Designing a minibinder against a Terribacillus glyoxalase/fosfomycin resistance/dioxygenase domain protein

Target sequence: MFKIELFVHKLSASVVFYRCLLGKGCTAHDEKSALFKAEGSGSLLLTDEAVLHADHYFASMAESRKGKGVELILPVDDVEMVYNKFKNIYPDHIESKIIARPWGKLDFRVIDPDGYYVRVTS

Starting binder sequence: SYFDEELDAAAEILKEFVKNGLDINSKKGKEVLKIFYEIVVPDEVEEEAKTEDAKEFLELLKKAANQ

A model of the two together, with the target as the first chain:
Amino acid sequence: MFKIELFVHKLSASVVFYRCLLGKGCTAHDEKSALFKAEGSGSLLLTDEAVLHADHYFASMAESRKGKGVELILPVDDVEMVYNKFKNIYPDHIESKIIARPWGKLDFRVIDPDGYYVRVTS
Amino acid sequence: SYFDEELDAAAEILKEFVKNGLDINSKKGKEVLKIFYEIVVPDEVEEEAKTEDAKEFLELLKKAANQ
């Protein structure tokens, strides 16, 4: 499936955010990027937007709201545990509190430091 | 280093909680500090805090993790 790369305004803030949300450390990290990889599943690459030079397709994104029309869907083993831990650190990033869906899944929704929208689901 | 910057980012979040009334010695404050320890402490042994602010914050988190 897709591997996702997000260009971010401040890498350190995004790394702390996703370490909290994923409950895992990075599998690779340097001064300009951080990689989160799940066993046998997709990956999330965070890249400092400062690496984009002026002629890059994404260079104009640095001053605008990011991720319009994209929702990242993050399956987790224990949605309630993640929600309760996450809200202790990032209560202002919760867009939708935990809810049971008619199809039997639990989810909640968050907005990351750059505006990327994430649905955390069972 | 990126590790120092990550410690600083976490510290800024905690400073906002303290500004809004969190007592870091309370039961809730200690729970929050333990979550920060889990978030910022790398799995690799080679990462070190190098700035004084990052070192001080990391020591606060290590102390909380021992409780």

The target's site includes a helical stretch carrying S12, V15, V16, R19 and C20, strand residues H29 and D30 with neighboring E31, and a patch running from K85 to D92. The 67-residue binder faces it with helices 1 and 2. All structures and outcomes here are computed, and none is confirmed by experiment. Mutations are always in the binder, and the parent sequence is the best design so far.

1. Q: Binder A9 (helix 1) touches target S12. In helix 2, E38 pairs with target K85, I39 contacts target V16, R19 and C20, and V41 grazes R19. Does A9W/E38Q/I39F/V41D help or harm predicted binding? A: It harms it greatly, leaving no reliable docking arrangement. Added bulk and the removed charge pair are both possible causes.

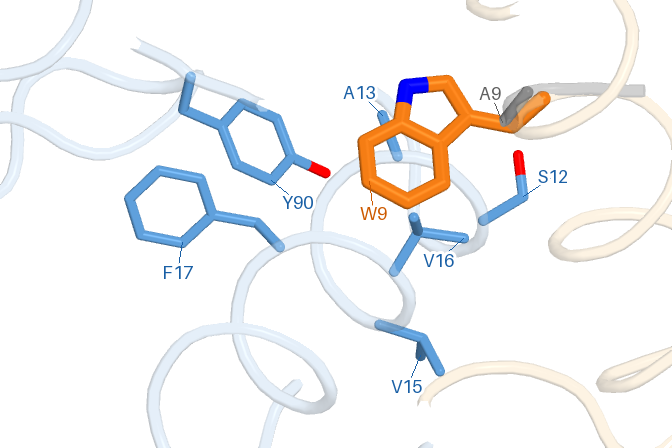
A9W, overlaid on the earlier design's pose, near target S12, A13 and V16, with the old side chain gray, the new one orange and target residues blue. Only one of the repeated predictions is pictured each time, with dashes for its possible hydrogen bonds; the text follows the consensus of the predictions, so the two can differ.

2. Q: Binder F17 (helix 1) rests on target I89 and P91, and I35 (helix 2) on target K85, N88 and I89. Is F17L/I35F predicted to be less sticky? A: No, stickier in the model, and it becomes the parent sequence. L17 keeps both partners, while F35 trades target N88 for C20. The ring may usefully span the two target helices, although binder E38 loses its salt bridge and neither mutation is tested alone.

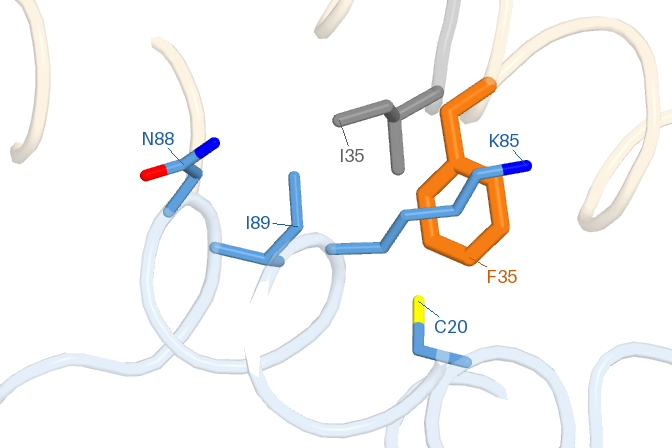
I35F with target C20, K85, N88 and I89.

3. Q: Binder I13 (helix 1) lies against target Y90, and F35 against target C20, K85 and I89. Is I13F/F35W expected to bind more tightly than the parent sequence? A: No, predicted binding is far weaker, with no dependable pose. Both side chains grow, perhaps beyond the available room.

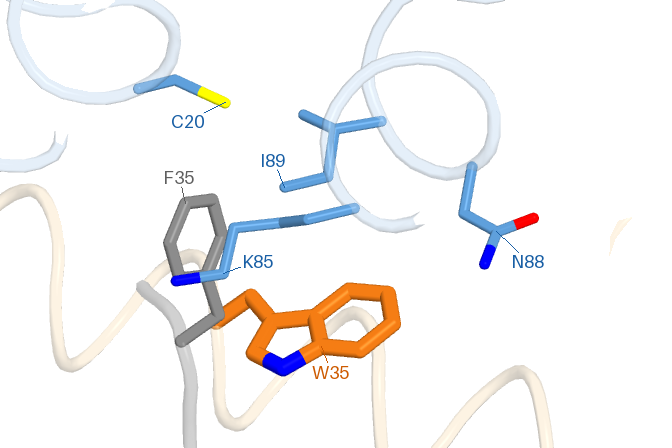
F35W with target C20, K85 and I89.

4. Q: Early in helix 1, binder Y2 covers target H29, D30 and E31, while E5 brushes target S12. Does Y2R/E5F help or harm in the prediction? A: It harms badly, and the complex cannot be placed reliably. Arginine might seem suited to those acidic neighbors, but the tyrosine ring's packing may matter more.

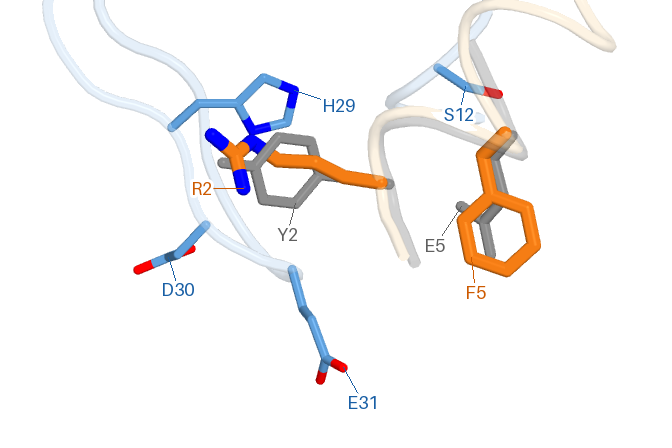
Y2R/E5F near target S12, H29, D30 and E31.

5. Q: Binder E5 skims target S12, and F35 sits on target C20, K85 and I89. Does E5I/F35S lower predicted stickiness? A: Yes, by a lot. I5 stays marginal. S35 hydrogen-bonds to target N88 and keeps I89 but loses C20 and K85, while binder E6 sheds contacts. A small polar group probably cannot replace the ring's nonpolar surface.

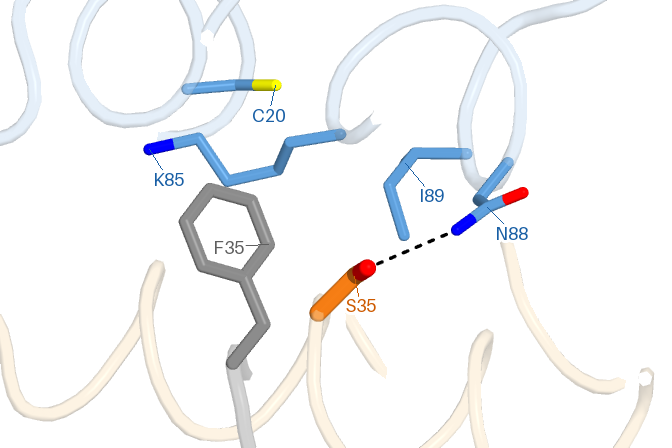
F35S with target C20, K85, N88 and I89.

6. Q: Binder S1 grazes target E31. Binder E6 (helix 1) touches target S12, V15 and V16, hydrogen-bonds to H29 and forms a salt bridge with R19. Is S1N/E6R modelled to bind more tightly? A: No, much more weakly. N1 has no lasting contact, and R6 lies against target R19, so attraction likely turns into repulsion.

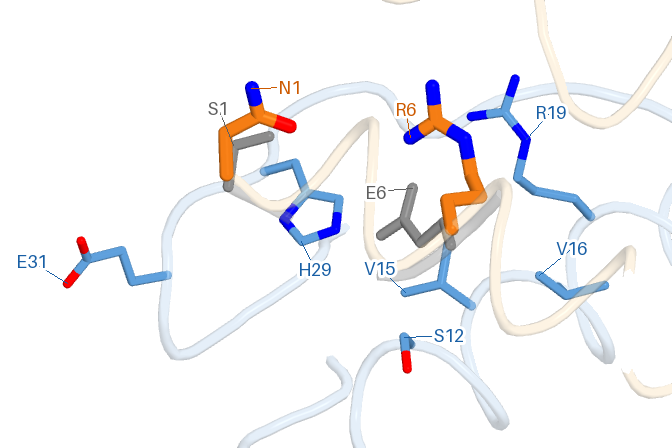
S1N/E6R near target R19, H29 and E31.

7. Q: Binder Y2 covers target H29 to E31, E6 bonds to target R19 and H29, I13 meets target Y90, and L17 meets target I89 and P91. Does Y2F/E6L/I13V/L17H help or harm computed binding? A: It harms. F2 shifts toward target L11 and V15, V13 keeps Y90, and H17 adds hydrogen bonds to the target backbone at N88 and I89. Leucine cannot make E6's polar bonds, which may outweigh that gain.

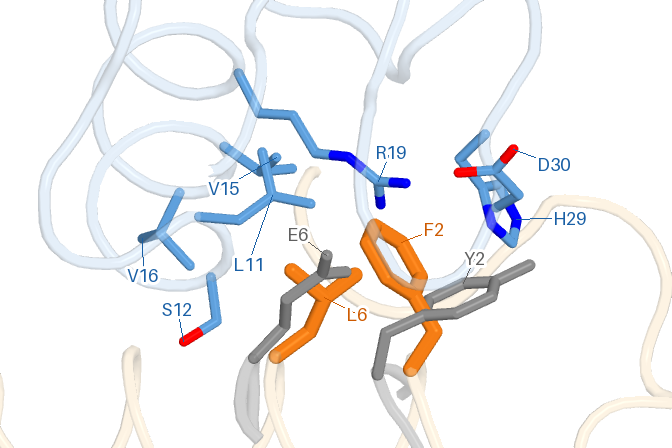
Y2F/E6L near target L11, V15, R19 and H29.

8. Q: Binder Y2 and E6 flank target H29, F35 spans target C20 and I89, and I39 touches target R19, C20 and G23. Is Y2N/E6S/F35I/I39Y predicted to be less sticky? A: Yes, far less, and no trustworthy pose emerges. Four contact residues change together, so the blame cannot be assigned.

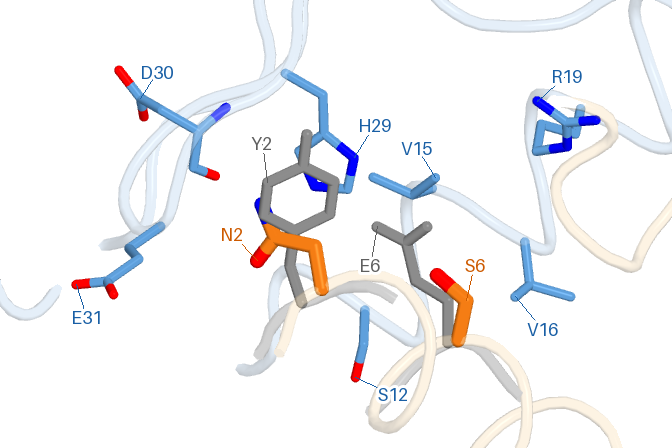
Y2N/E6S near target R19, H29, D30 and E31.

9. Q: In helix 1, binder A9 touches target S12 and A10 just reaches target V16. Does A9Y/A10Q tighten predicted binding? A: No, it weakens it sharply. Y9 meets target A13 and V16, and Q10 also meets V16, but binder L17 loses target P91 and binder V40 loses a backbone hydrogen bond to R19. The larger side chains may wedge the helix outward.

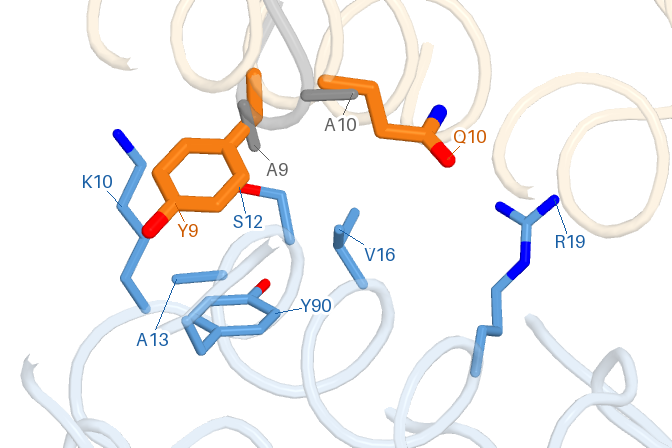
A9Y/A10Q near target S12, A13 and V16.

10. Q: Binder E5 and V41 only graze target S12 and R19, respectively, while I39 lies on target R19, C20 and G23. Does E5H/I39Y/V41D help or harm in the model? A: It harms greatly. H5 remains peripheral and D41 makes no stable contact. Y39 hydrogen-bonds to the backbone of target G23 and touches K24, leaving R19 and C20. Contact with that pair may be worth more than the new bond.

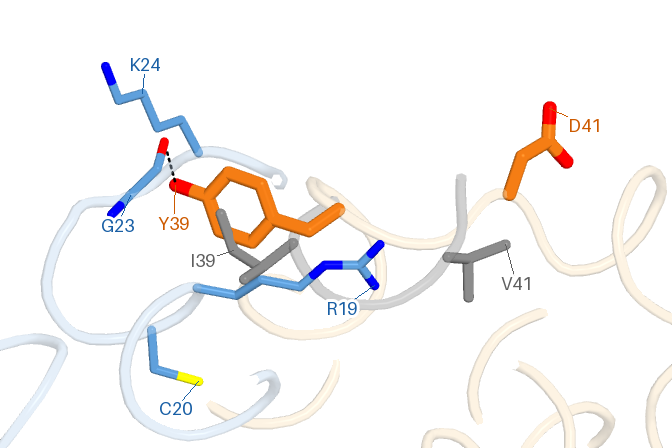
I39Y/V41D near target R19, C20, G23 and K24.

11. Q: Binder E6 bonds to target R19 and H29, and I39 touches target R19, C20 and G23. Is E6M/I39L expected to be less sticky? A: Yes, less sticky in the prediction. M6 packs against target S12, V15, V16 and R19, L39 stays with R19 and C20, and new bonds form to target K24. Losing the glutamate's polar bonds again looks costly, as may Y2's loss of target D30 and E31.

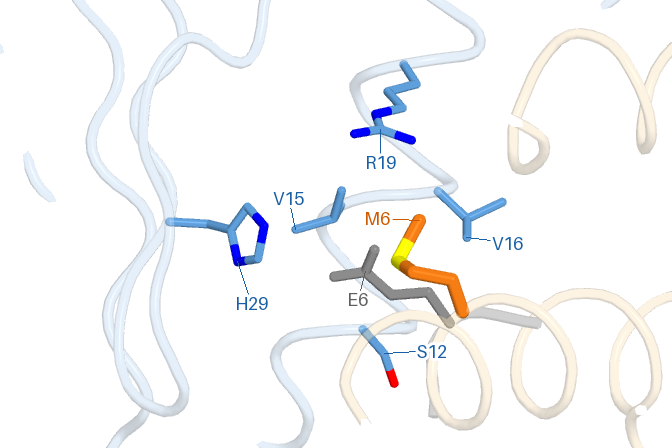
E6M with target V15, V16, R19 and H29.

12. Q: Binder F36 (helix 2) leans on target I89, while N66 (helix 3) has no regular target contact. Is F36L/N66A predicted to bind more tightly? A: Yes, and both mutations join the parent sequence. L36 keeps target I89, and binder I13 now reaches it too. Leucine may allow a closer fit, but other contacts disappear, so the explanation is uncertain.

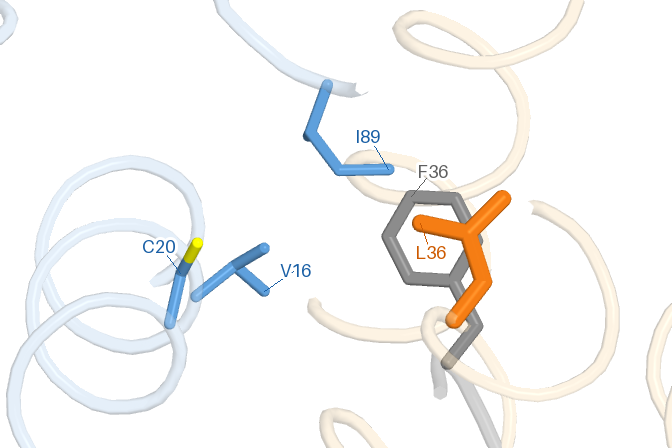
F36L with target V16, C20 and I89.

13. Q: Binder E5 sits near like-charged target E31, D43 (helix 2) grazes target G25, and E59 (helix 3) has no steady partner. Does E5D/D43E/E59A help or harm predicted binding? A: It helps, and all three are kept. D5 remains near target E31, E43 and A59 make no lasting contact, and binder E6 regains target V15. These contacts do little to explain the gain.

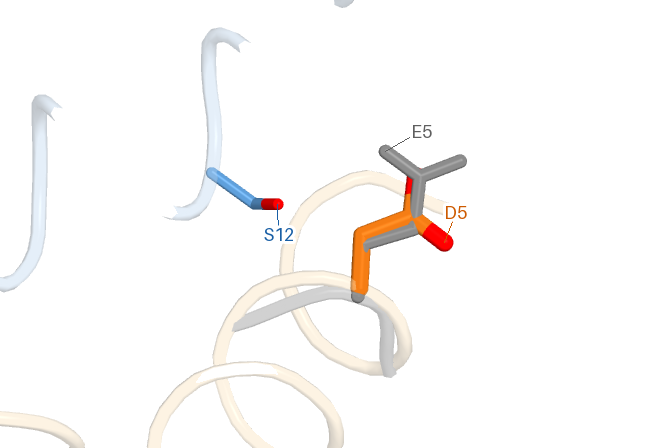
E5D near target S12.

14. Q: Binder Y2 covers target H29 to E31, and I13, F35 and L36 cluster around target I89. Does Y2K/I13L/F35Y/L36V reduce modelled stickiness? A: Yes, greatly. K2 loses target E31, but the other three keep their partners, and K2 and Y35 hydrogen-bond to the target backbone at H29 and C20, respectively. The contacts leave the drop largely unexplained, though burying a hydroxyl could carry a cost.

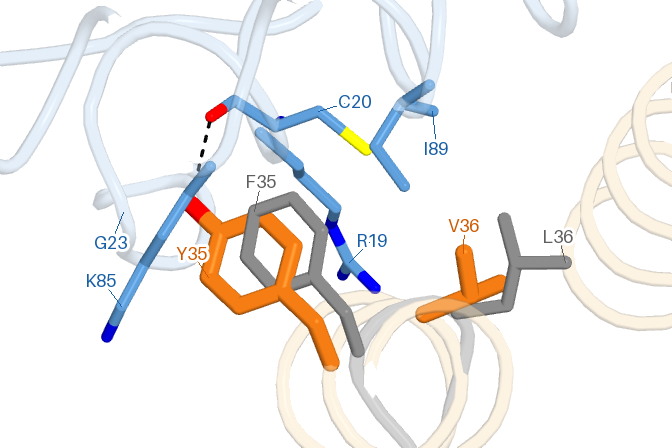
F35Y/L36V with target C20, K85 and I89.

15. Q: Binder I39 contacts target V16, R19 and C20, while E16 (helix 1), E44 (helix 2) and F57 (helix 3) have no steady partners. Is E16K/I39R/E44H/F57M expected to bind more tightly? A: Yes, predicted binding is tighter, making this the parent sequence. K16 forms a salt bridge with target D92, and R39 hydrogen-bonds to the backbone of target R19 and C20. H44 grazes R19, and M57 has no stable contact. Arginine suits backbone carbonyls near a helix end, but either new polar interaction could drive the gain.

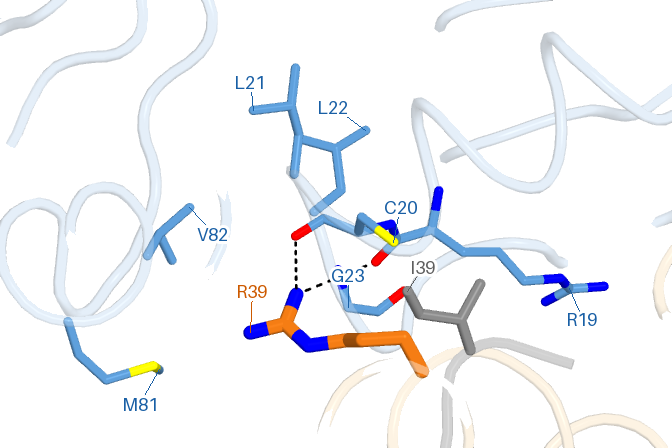
I39R with target R19, C20 and G23.

16. Q: Binder L17 rests on target I89 and P91, and F35 on target C20, K85 and I89. Does L17V/F35L help or harm computed binding? A: It harms severely. V17 hardly reaches the target, and L35 loses C20. Binder R39 gives up its hydrogen bonds and lies near positive target K85. The smaller side chains seem unable to fill this surface.

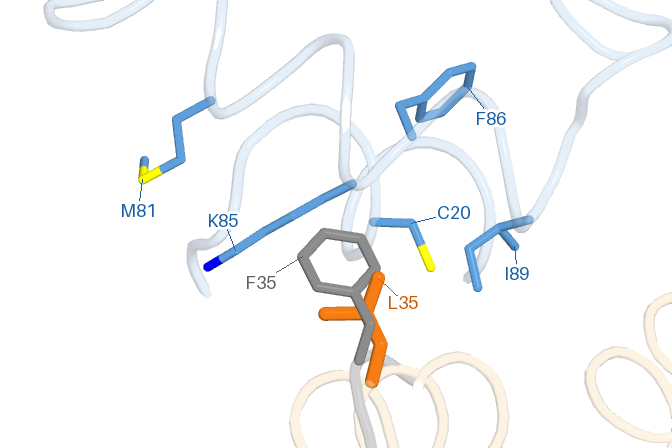
F35L with target C20, K85 and I89.

17. Q: Binder Y2 covers target H29 to E31, L17 touches target I89 and P91, and R39 bonds to the target backbone at R19 and C20. Is Y2R/L17E/R39D predicted to be less sticky? A: Yes, far less, with no credible pose. Glutamate puts charge against nonpolar residues, and aspartate cannot donate arginine's hydrogen bonds, so several causes are plausible.

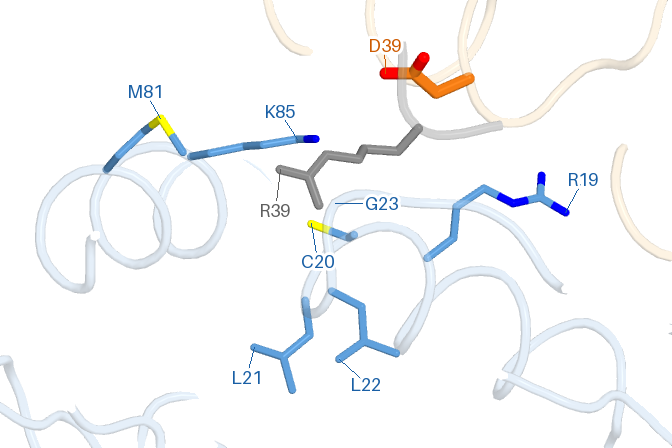
R39D near target R19, C20 and G23.

18. Q: Binder K16 pairs with target D92, F35 packs against target C20, K85 and I89, and H44 brushes target R19. Does K16G/F35R/H44L bind more tightly in the model? A: No, predicted binding is much weaker. G16 and L44 make no steady contact, R35 sits beside positive target K85, and binder V32 and L36 lose target I89. Repulsion and the missing salt bridge probably both contribute.

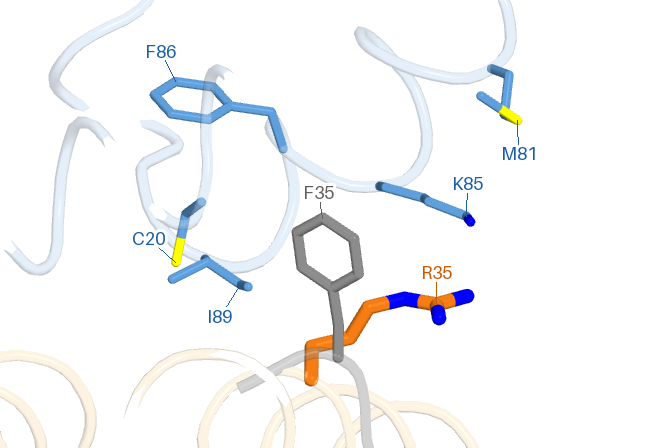
F35R with target C20, K85 and I89.

The best design is variant 15, which accumulates E5D/E16K/F17L/I35F/F36L/I39R/D43E/E44H/F57M/E59A/N66A. It has a confidently modelled interface and is predicted to bind far better than the start.

Final binder sequence: SYFDDELDAAAEILKKLVKNGLDINSKKGKEVLKFLYERVVPEHVEEEAKTEDAKEMLALLKKAAAQ

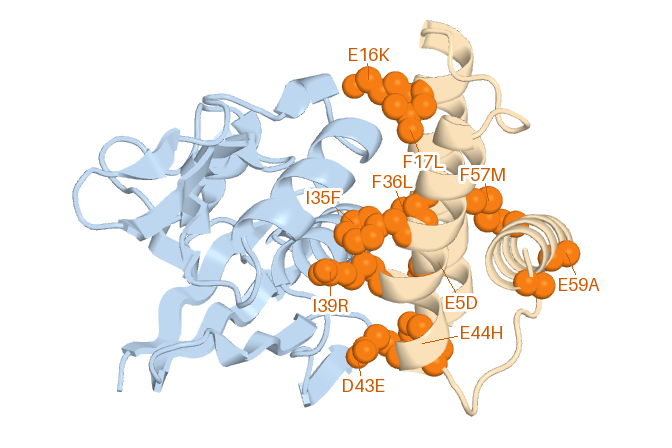
The final complex, with the target pale blue, the binder pale orange and side chains that differ from the start as orange spheres.

The predictions favor a nonpolar cluster around target I89, Y90 and P91, supplied by binder I13, L17, V32, F35 and L36, with phenylalanine at 35 also reaching target C20. Around it they favor binder Y2 over target H29 to E31, E6 bonded to target R19 and H29, K16 opposite target D92, and R39 against the backbone of target R19 and C20. Binder E43 adds another salt bridge to R19.

They disfavor large rings at binder positions 9 and 39, loss of Y2 or E6, any tested substitute for F35, and positive side chains crowding target R19 or K85 from positions 6 or 35. Because every variant combines mutations, these preferences remain inferences about the individual positions.